Biochemist: The target is a cyanobacterial winged helix-turn-helix domain-containing protein: MARIKFIKSRGGLTTTERILQIIQENPKGLTLKSLKREINRPVSMLNICLKTLIQTKQIRVTVELNEDQIQKIYSCH

The starting binder is a nanobody, numbered sequentially along its chain: QVQLQESGGGLVQAGGSLRLSCAASGRTGHIDLMGWFRQAPGTEREFVAAIDGLLDLTYYADSVKGRFTISIDKAKNTVYLQMNSLKPEDTAVYYCAADVLIDVDDEAWYWGQGTQVTVSS

The predicted pose of the binder on its target:
Amino acid sequence: MARIKFIKSRGGLTTTERILQIIQENPKGLTLKSLKREINRPVSMLNICLKTLIQTKQIRVTVELNEDQIQKIYSCH
Amino acid sequence: QVQLQESGGGLVQAGGSLRLSCAASGRTGHIDLMGWFRQAPGTEREFVAAIDGLLDLTYYADSVKGRFTISIDKAKNTVYLQMNSLKPEDTAVYYCAADVLIDVDDEAWYWGQGTQVTVSS
């Protein structure tokens, strides 16, 4: 019987790696809200992963002023 | 819900300093950013400074960079704006604001009631 490659369970992609992949696929950048819609993980987990990616300089944070509000935008270097 | 309360405004001479405080209460575990906006009579409200205490990142408007410093006391959910080298053009009502992530689809900015800062020459 061929083994099922679980492969799928190939948890080789960590949440951090998946977040980076999603940001790479969106060159205009993403907000935390948009990222939460793509990855259904707790906000605390997403923030830890984003902090790691920022500290290792794989992504950057910029702010945009939209009328009388600001937003954080996460994008690739 | 998040409620914001500012304090520390007042009258000060040009070149002087003031320290503003903004205490957040309520469901503060969902706050993404906290910061300050200001509005002088007859003008649009403008961004001053913001901080993300989780990422230890700060953001400043160019007009205040080098003179103002934002900081946070996470244990008190309180943000501070240290304003140094004040100029008459800094005269405004200063509003504390917080960006709150409500669920996956909702976000809201909560505003304080404002505190008057008046810088005399």

Structural biologist: All the structures and binding effects here are computed rather than measured.

Biochemist: Does the binder attach better after V104D, in CDR3?

Structural biologist: No, it is predicted to attach about as before, so the baseline stays. Valine rests against the target's K36, while aspartate finds no lasting partner. That valine contact seems to be worth little.

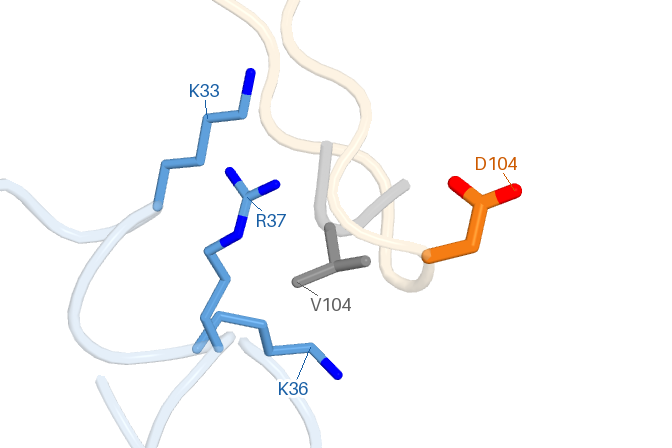
V104D beside target K33, K36 and R37, with the old side chain gray, the new one orange and target residues blue. Only one of the repeated predictions is pictured each time, with dashes for its possible hydrogen bonds; the discussion ignores those that don't recur across predictions.

Biochemist: Is D52E+V104D likely to hurt the interaction?

Structural biologist: No, it should help, and this candidate becomes the baseline. In CDR2, E52 keeps the salt bridge to the target's K72 and also lies against that lysine, while D104 only grazes target K36 and V43. Binder L33 and L55 gain target Q71 and Q55, respectively, and binder D105 trades a backbone hydrogen bond to K33 for a salt bridge with K36. Since V104D alone is neutral, the longer acid at 52 probably matters, alone or in combination.

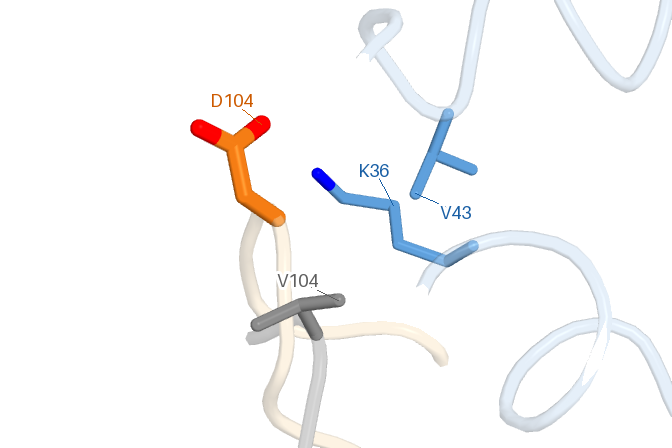
V104D near target K36 and V43, with the old binder laid onto the new pose.

Biochemist: What is your verdict on L54R+D104Y?

Structural biologist: Very unfavourable; predicted binding falls sharply, and the binder has no reliable placement. In the baseline, its CDR2 residue L54 sits against the target's N47. Arginine might be repelled by this lysine-rich surface, or tyrosine might be too bulky at 104, but the two effects can't be separated.

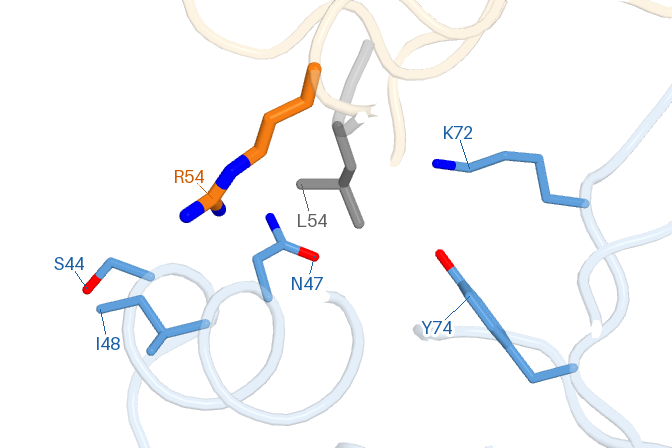
L54R near target S44, N47 and K72, with the variant laid onto the earlier design's pose.

Biochemist: Does L55F, in CDR2, improve affinity?

Structural biologist: No, predicted affinity drops. Leucine nestles against K51, I54 and Q55 on a target helix, and phenylalanine keeps K51 and Q55 but loses I54. Binder F47 gains target V63, while binder L33 loses Q71. A flat ring seems to fit this helix less well than a branched chain.

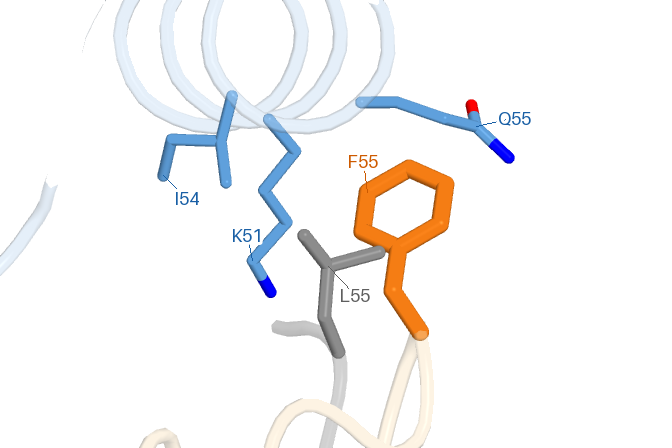
L55F with target K51, I54 and Q55.

Biochemist: Could L55Q weaken the interaction?

Structural biologist: Yes, it likely weakens it severely, and no dependable binding arrangement emerges. Glutamine puts a polar amide where leucine covers the target's I54 and the hydrocarbon stem of K51. Taken with phenylalanine, this suggests that the site needs both greasiness and leucine's shape.

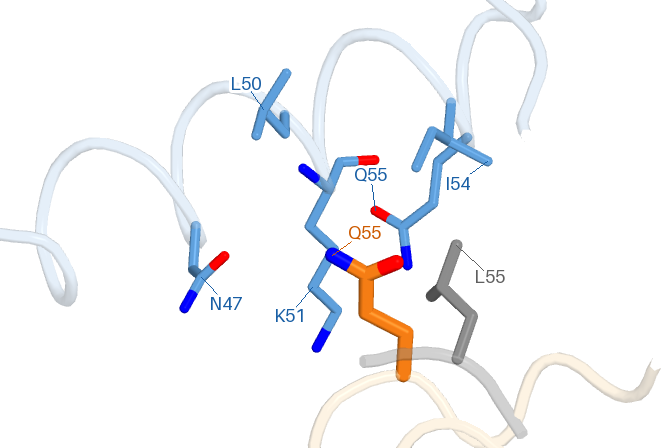
L55Q near target K51, I54 and Q55.

Biochemist: Would E107H, in CDR3, make this a poorer binder?

Structural biologist: Yes, a poorer one in the predictions. Glutamate just brushes the target's K33, and histidine holds on to nothing. The binder repositions, gaining contacts with target L65 and V63, but its L33 loses I70 and Q71 and its F47 loses I70. The negative charge near K33 may help orient the loop even without close contact.

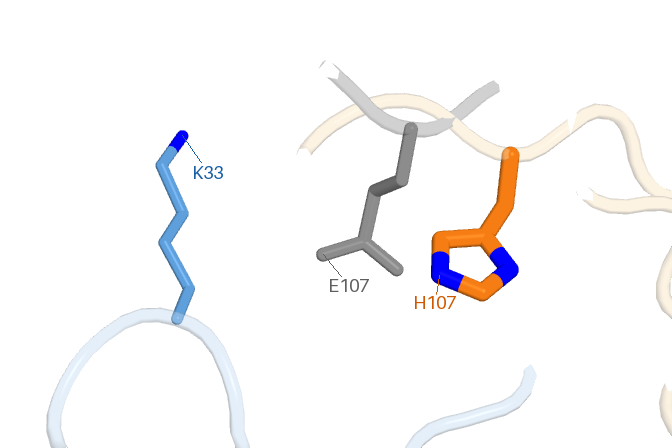
E107H beside target K33.

Biochemist: Does the binder attach better after W109Y, also in CDR3?

Structural biologist: Yes, it is predicted to attach better, and this is the new baseline. Tryptophan lies against the target's Q69 and I70, tyrosine against Q69 and Q71. Binder F47 loses I70, but framework W111 now meets target L65 and hydrogen-bonds to the backbone of D68, and binder D104 bonds to the backbone of target S44. The smaller ring may let its neighbours settle closer.

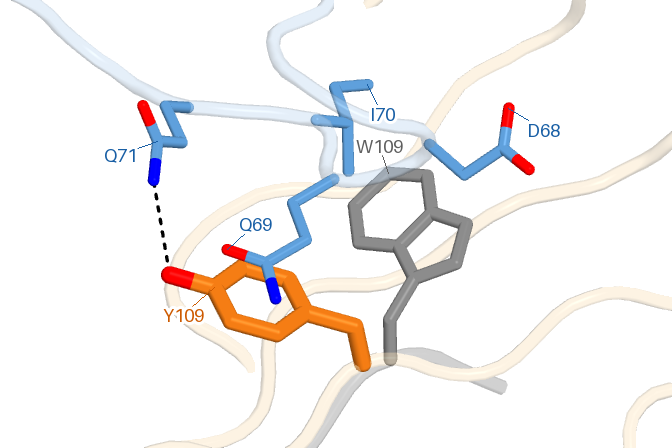
W109Y with target D68, Q69, I70 and Q71.

Biochemist: Is E52D+L101I likely to hurt?

Structural biologist: Yes, it likely hurts, so the baseline stands. D52 keeps glutamate's contacts with the target's K72. In CDR3, isoleucine at 101 touches target V43 where leucine touches L32, and binder L55 loses Q55. Either the shorter acid or the altered branching could be responsible.

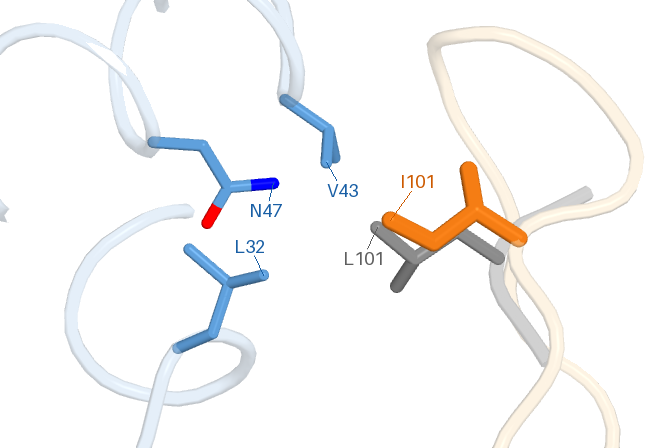
L101I with target L32, V43 and N47.

Biochemist: And your verdict on E52Y+D104Y?

Structural biologist: Very unfavourable; computed binding goes far down. Y52 touches the target's K51, V61 and K72 and hydrogen-bonds to Y74, but gives up the salt bridge. In this baseline, D104 lies along target P42 and V43 and bonds to the backbone of V43 and S44; Y104 keeps only P42. Binder D32 and D99 form new salt bridges, yet L33 and L54 lose contacts. The new interactions apparently don't repay the losses, though neither mutation can be singled out.

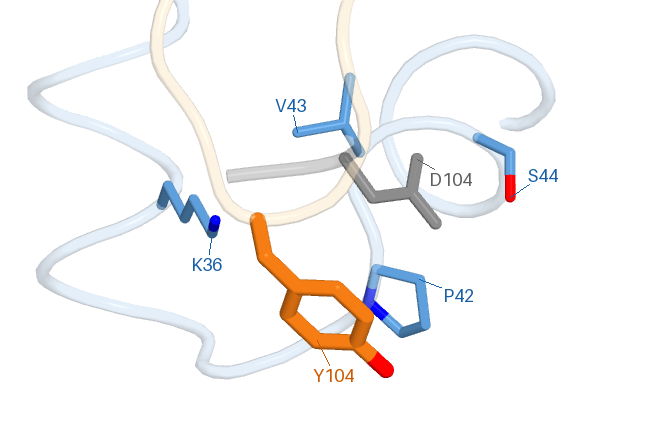
D104Y with target K36, P42, V43 and S44.

Biochemist: Does D104N+D105L improve affinity?

Structural biologist: No, modelled affinity drops. N104 leaves the target's P42 to S44 stretch and only skims K36. L105 replaces the K36 salt bridge with a backbone hydrogen bond to K33. Binder Y59 gains a bond to target V61, while Y109 loses Q71. Removing both acids beside these lysines plausibly costs electrostatic attraction.

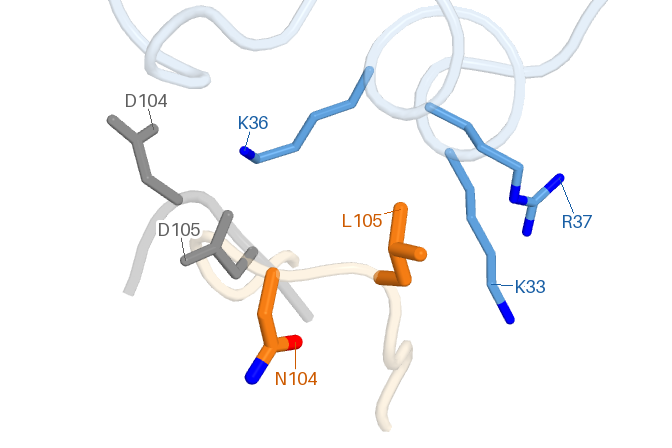
D104N+D105L near target K33, K36 and R37, with the old binder laid onto the new pose.

Biochemist: Could G35I+A97F, in CDR1 and CDR3, weaken the interaction?

Structural biologist: Yes, it likely weakens it greatly. Alanine already touches the target's I70, and glycine just reaches it. Both larger replacements press on I70, but binder L33 loses I70 and Q71, and E52 no longer lies against K72. I infer that the added bulk fills space the target's strand needs.

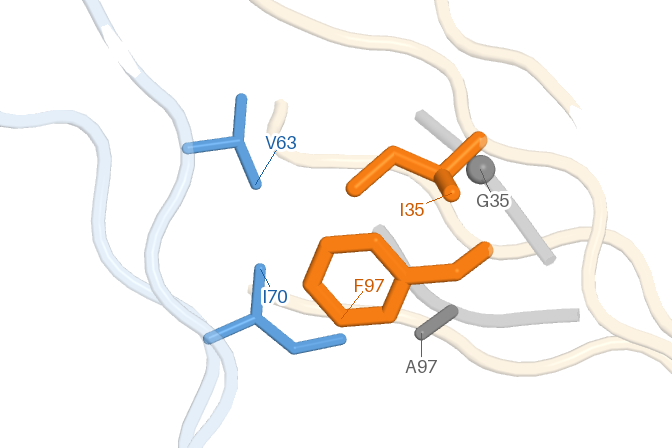
G35I+A97F with target V63 and I70.

Biochemist: Would L57F, in CDR2, make it a poorer binder?

Structural biologist: Yes, a poorer one is expected. Leucine makes only glancing contact with the target's I54, and phenylalanine makes a fuller one, so the contacts don't explain the decline.

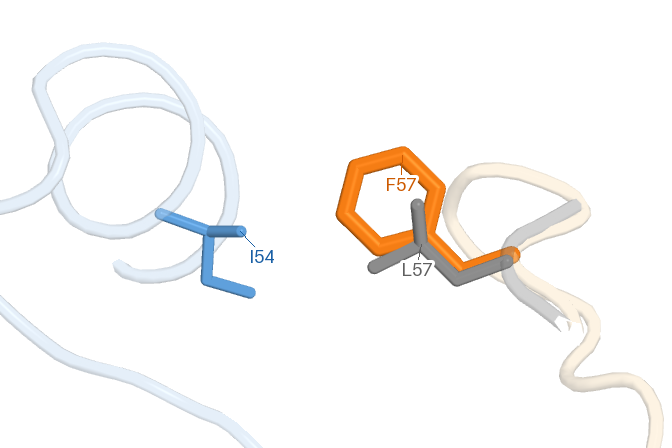
L57F beside target I54.

Biochemist: Does the binder attach better after E52D alone?

Structural biologist: No, it is predicted to attach less well. Aspartate retains both the salt bridge and the close contact with the target's K72, but binder L33 loses Q71, and L55 loses I54 and Q55. Glutamate's extra methylene may let the bridge form while those leucines stay seated. This mutation could also account for the earlier result with L101I.

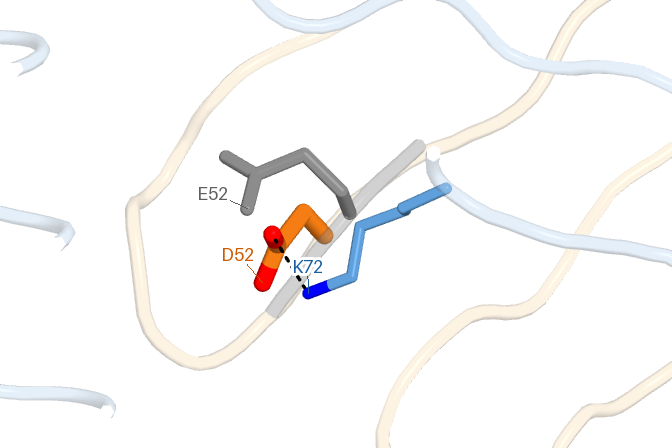
E52D beside target K72.

Biochemist: Is A50Q, in CDR2, likely to hurt?

Structural biologist: Yes, it likely hurts badly; the binder can no longer be placed with any certainty. Alanine's methyl group sits against the target's V63. A longer, polar side chain probably finds neither room nor a hydrogen-bond partner on that hydrophobic patch.

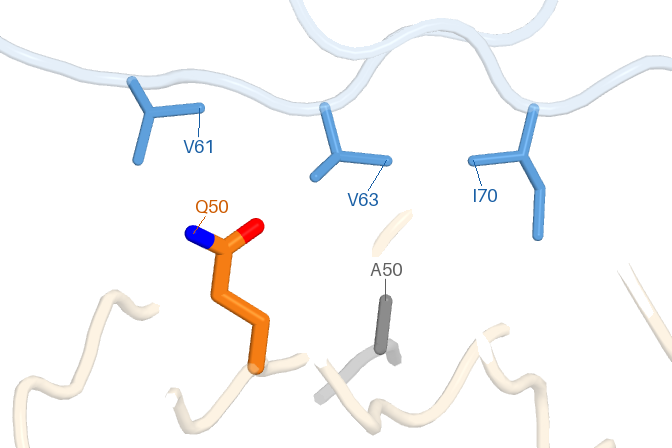
A50Q near target V61, V63 and I70.

Biochemist: What is your verdict on D99H, in CDR3?

Structural biologist: Favourable; predicted binding goes up, and the candidate becomes the baseline. Both side chains only brush the target's I70, and the visible gain lies elsewhere, in a hydrogen bond from binder Y59 to the backbone of target V61. Losing a charge beside hydrophobic I70 might help, but the contacts don't establish the cause.

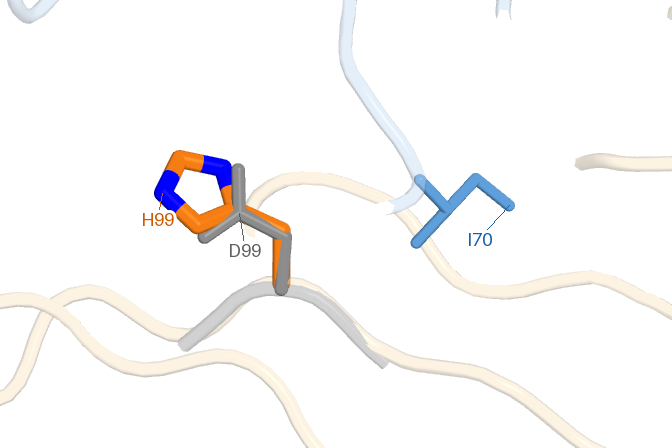
D99H beside target I70.

Biochemist: Does G35F improve affinity?

Structural biologist: No, computed affinity drops steeply. Where glycine scarcely meets the target's I70, phenylalanine lies against V63 and I70, and the binder moves. Its D32, R45 and F47 find new contacts, but L33 loses V63, I70 and Q71. As with the pair containing G35I, bulk here seems to displace L33 from the target's strands.

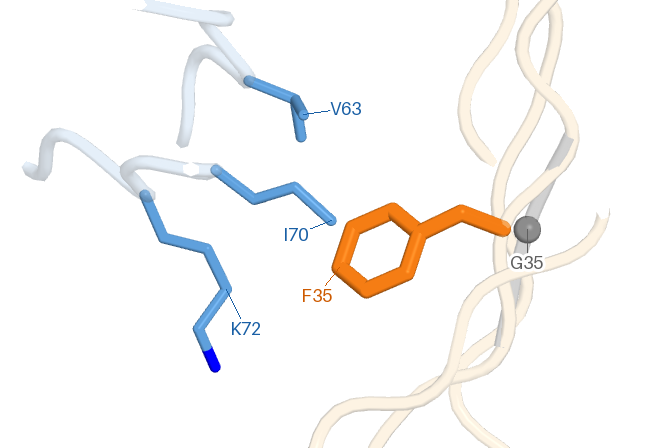
G35F with target V63, I70 and K72, with the old binder laid onto the new pose.

Biochemist: Could L54V weaken the interaction?

Structural biologist: Yes, it likely does. Leucine reaches the target's N47, whereas the shorter valine touches K51 instead. The salt bridge from binder R45 to target D68 disappears, as does Y59's hydrogen bond to V61. Leucine's reach and shape may help hold the binder in register.

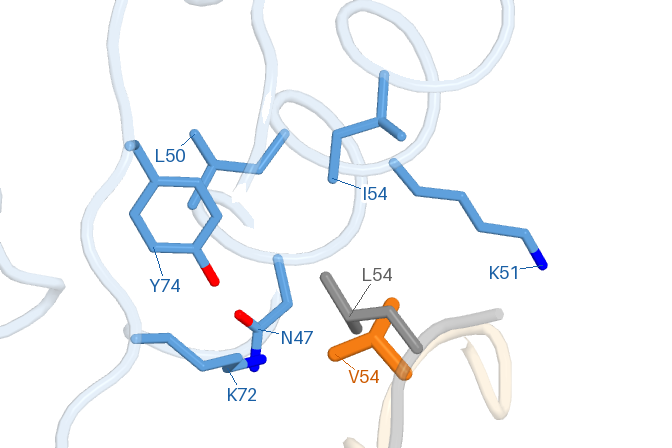
L54V with target N47, L50 and K51.

Biochemist: With H99 in place, would E52D make it a poorer binder?

Structural biologist: Yes, the prediction is again a poorer one. The contacts with the target's K72 persist, and binder F47 and L54 gain V63 and K51, but Y59 loses its bond to V61. The shorter acid again seems to keep its bridge at a cost elsewhere.

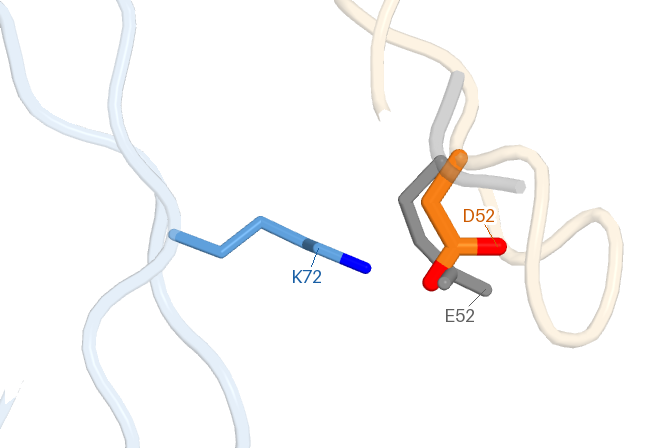
E52D with target K72.

Biochemist: Which design comes out best overall?

Structural biologist: The one carrying D52E+D99H+V104D+W109Y. It is predicted to bind far better than the starting design, with moderate confidence in the modelled interface. Its sequence is: QVQLQESGGGLVQAGGSLRLSCAASGRTGHIDLMGWFRQAPGTEREFVAAIEGLLDLTYYADSVKGRFTISIDKAKNTVYLQMNSLKPEDTAVYYCAAHVLIDDDDEAYYWGQGTQVTVSS

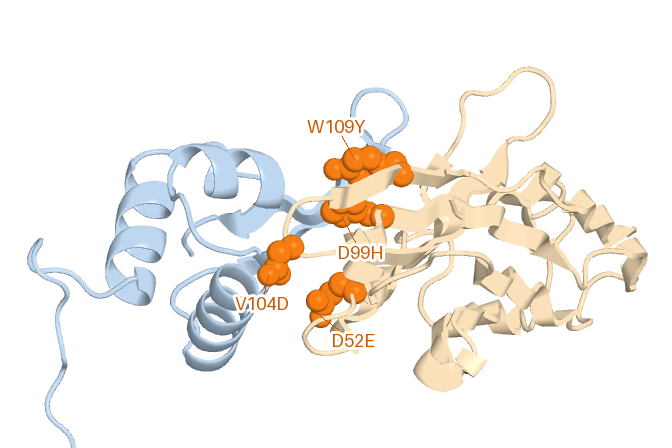
The whole final complex, with the target pale blue, the binder pale orange and the side chains that differ from the start as orange spheres.

Biochemist: So what does this target want from a binder?

Structural biologist: The predictions favor a close hydrophobic fit to the target's strands at V61, V63, L65 and I70, supplied by binder L33, F37, Y59 and W111, with small residues at 35, 50 and probably 97. Tyrosine does better than tryptophan at 109, and histidine better than aspartate at 99. Against the target's helix from N47 to Q55, they favor leucines at binder positions 54 and 55, with leucine also preferred at 57.

They also favor acids facing the target's lysines: binder D32 and E52 at K72, D105 at K36 and E107 at K33. The evidence is firmest for glutamate over aspartate at 52, while D32 is never varied and D105 changes only in a pair.

The things to avoid are bulk near the target's V63 and I70, polar or aromatic replacements for binder L55, and loss of those acids. A mutation that adds contacts locally can still lower predicted binding, often alongside a loss of L33's hold on the target.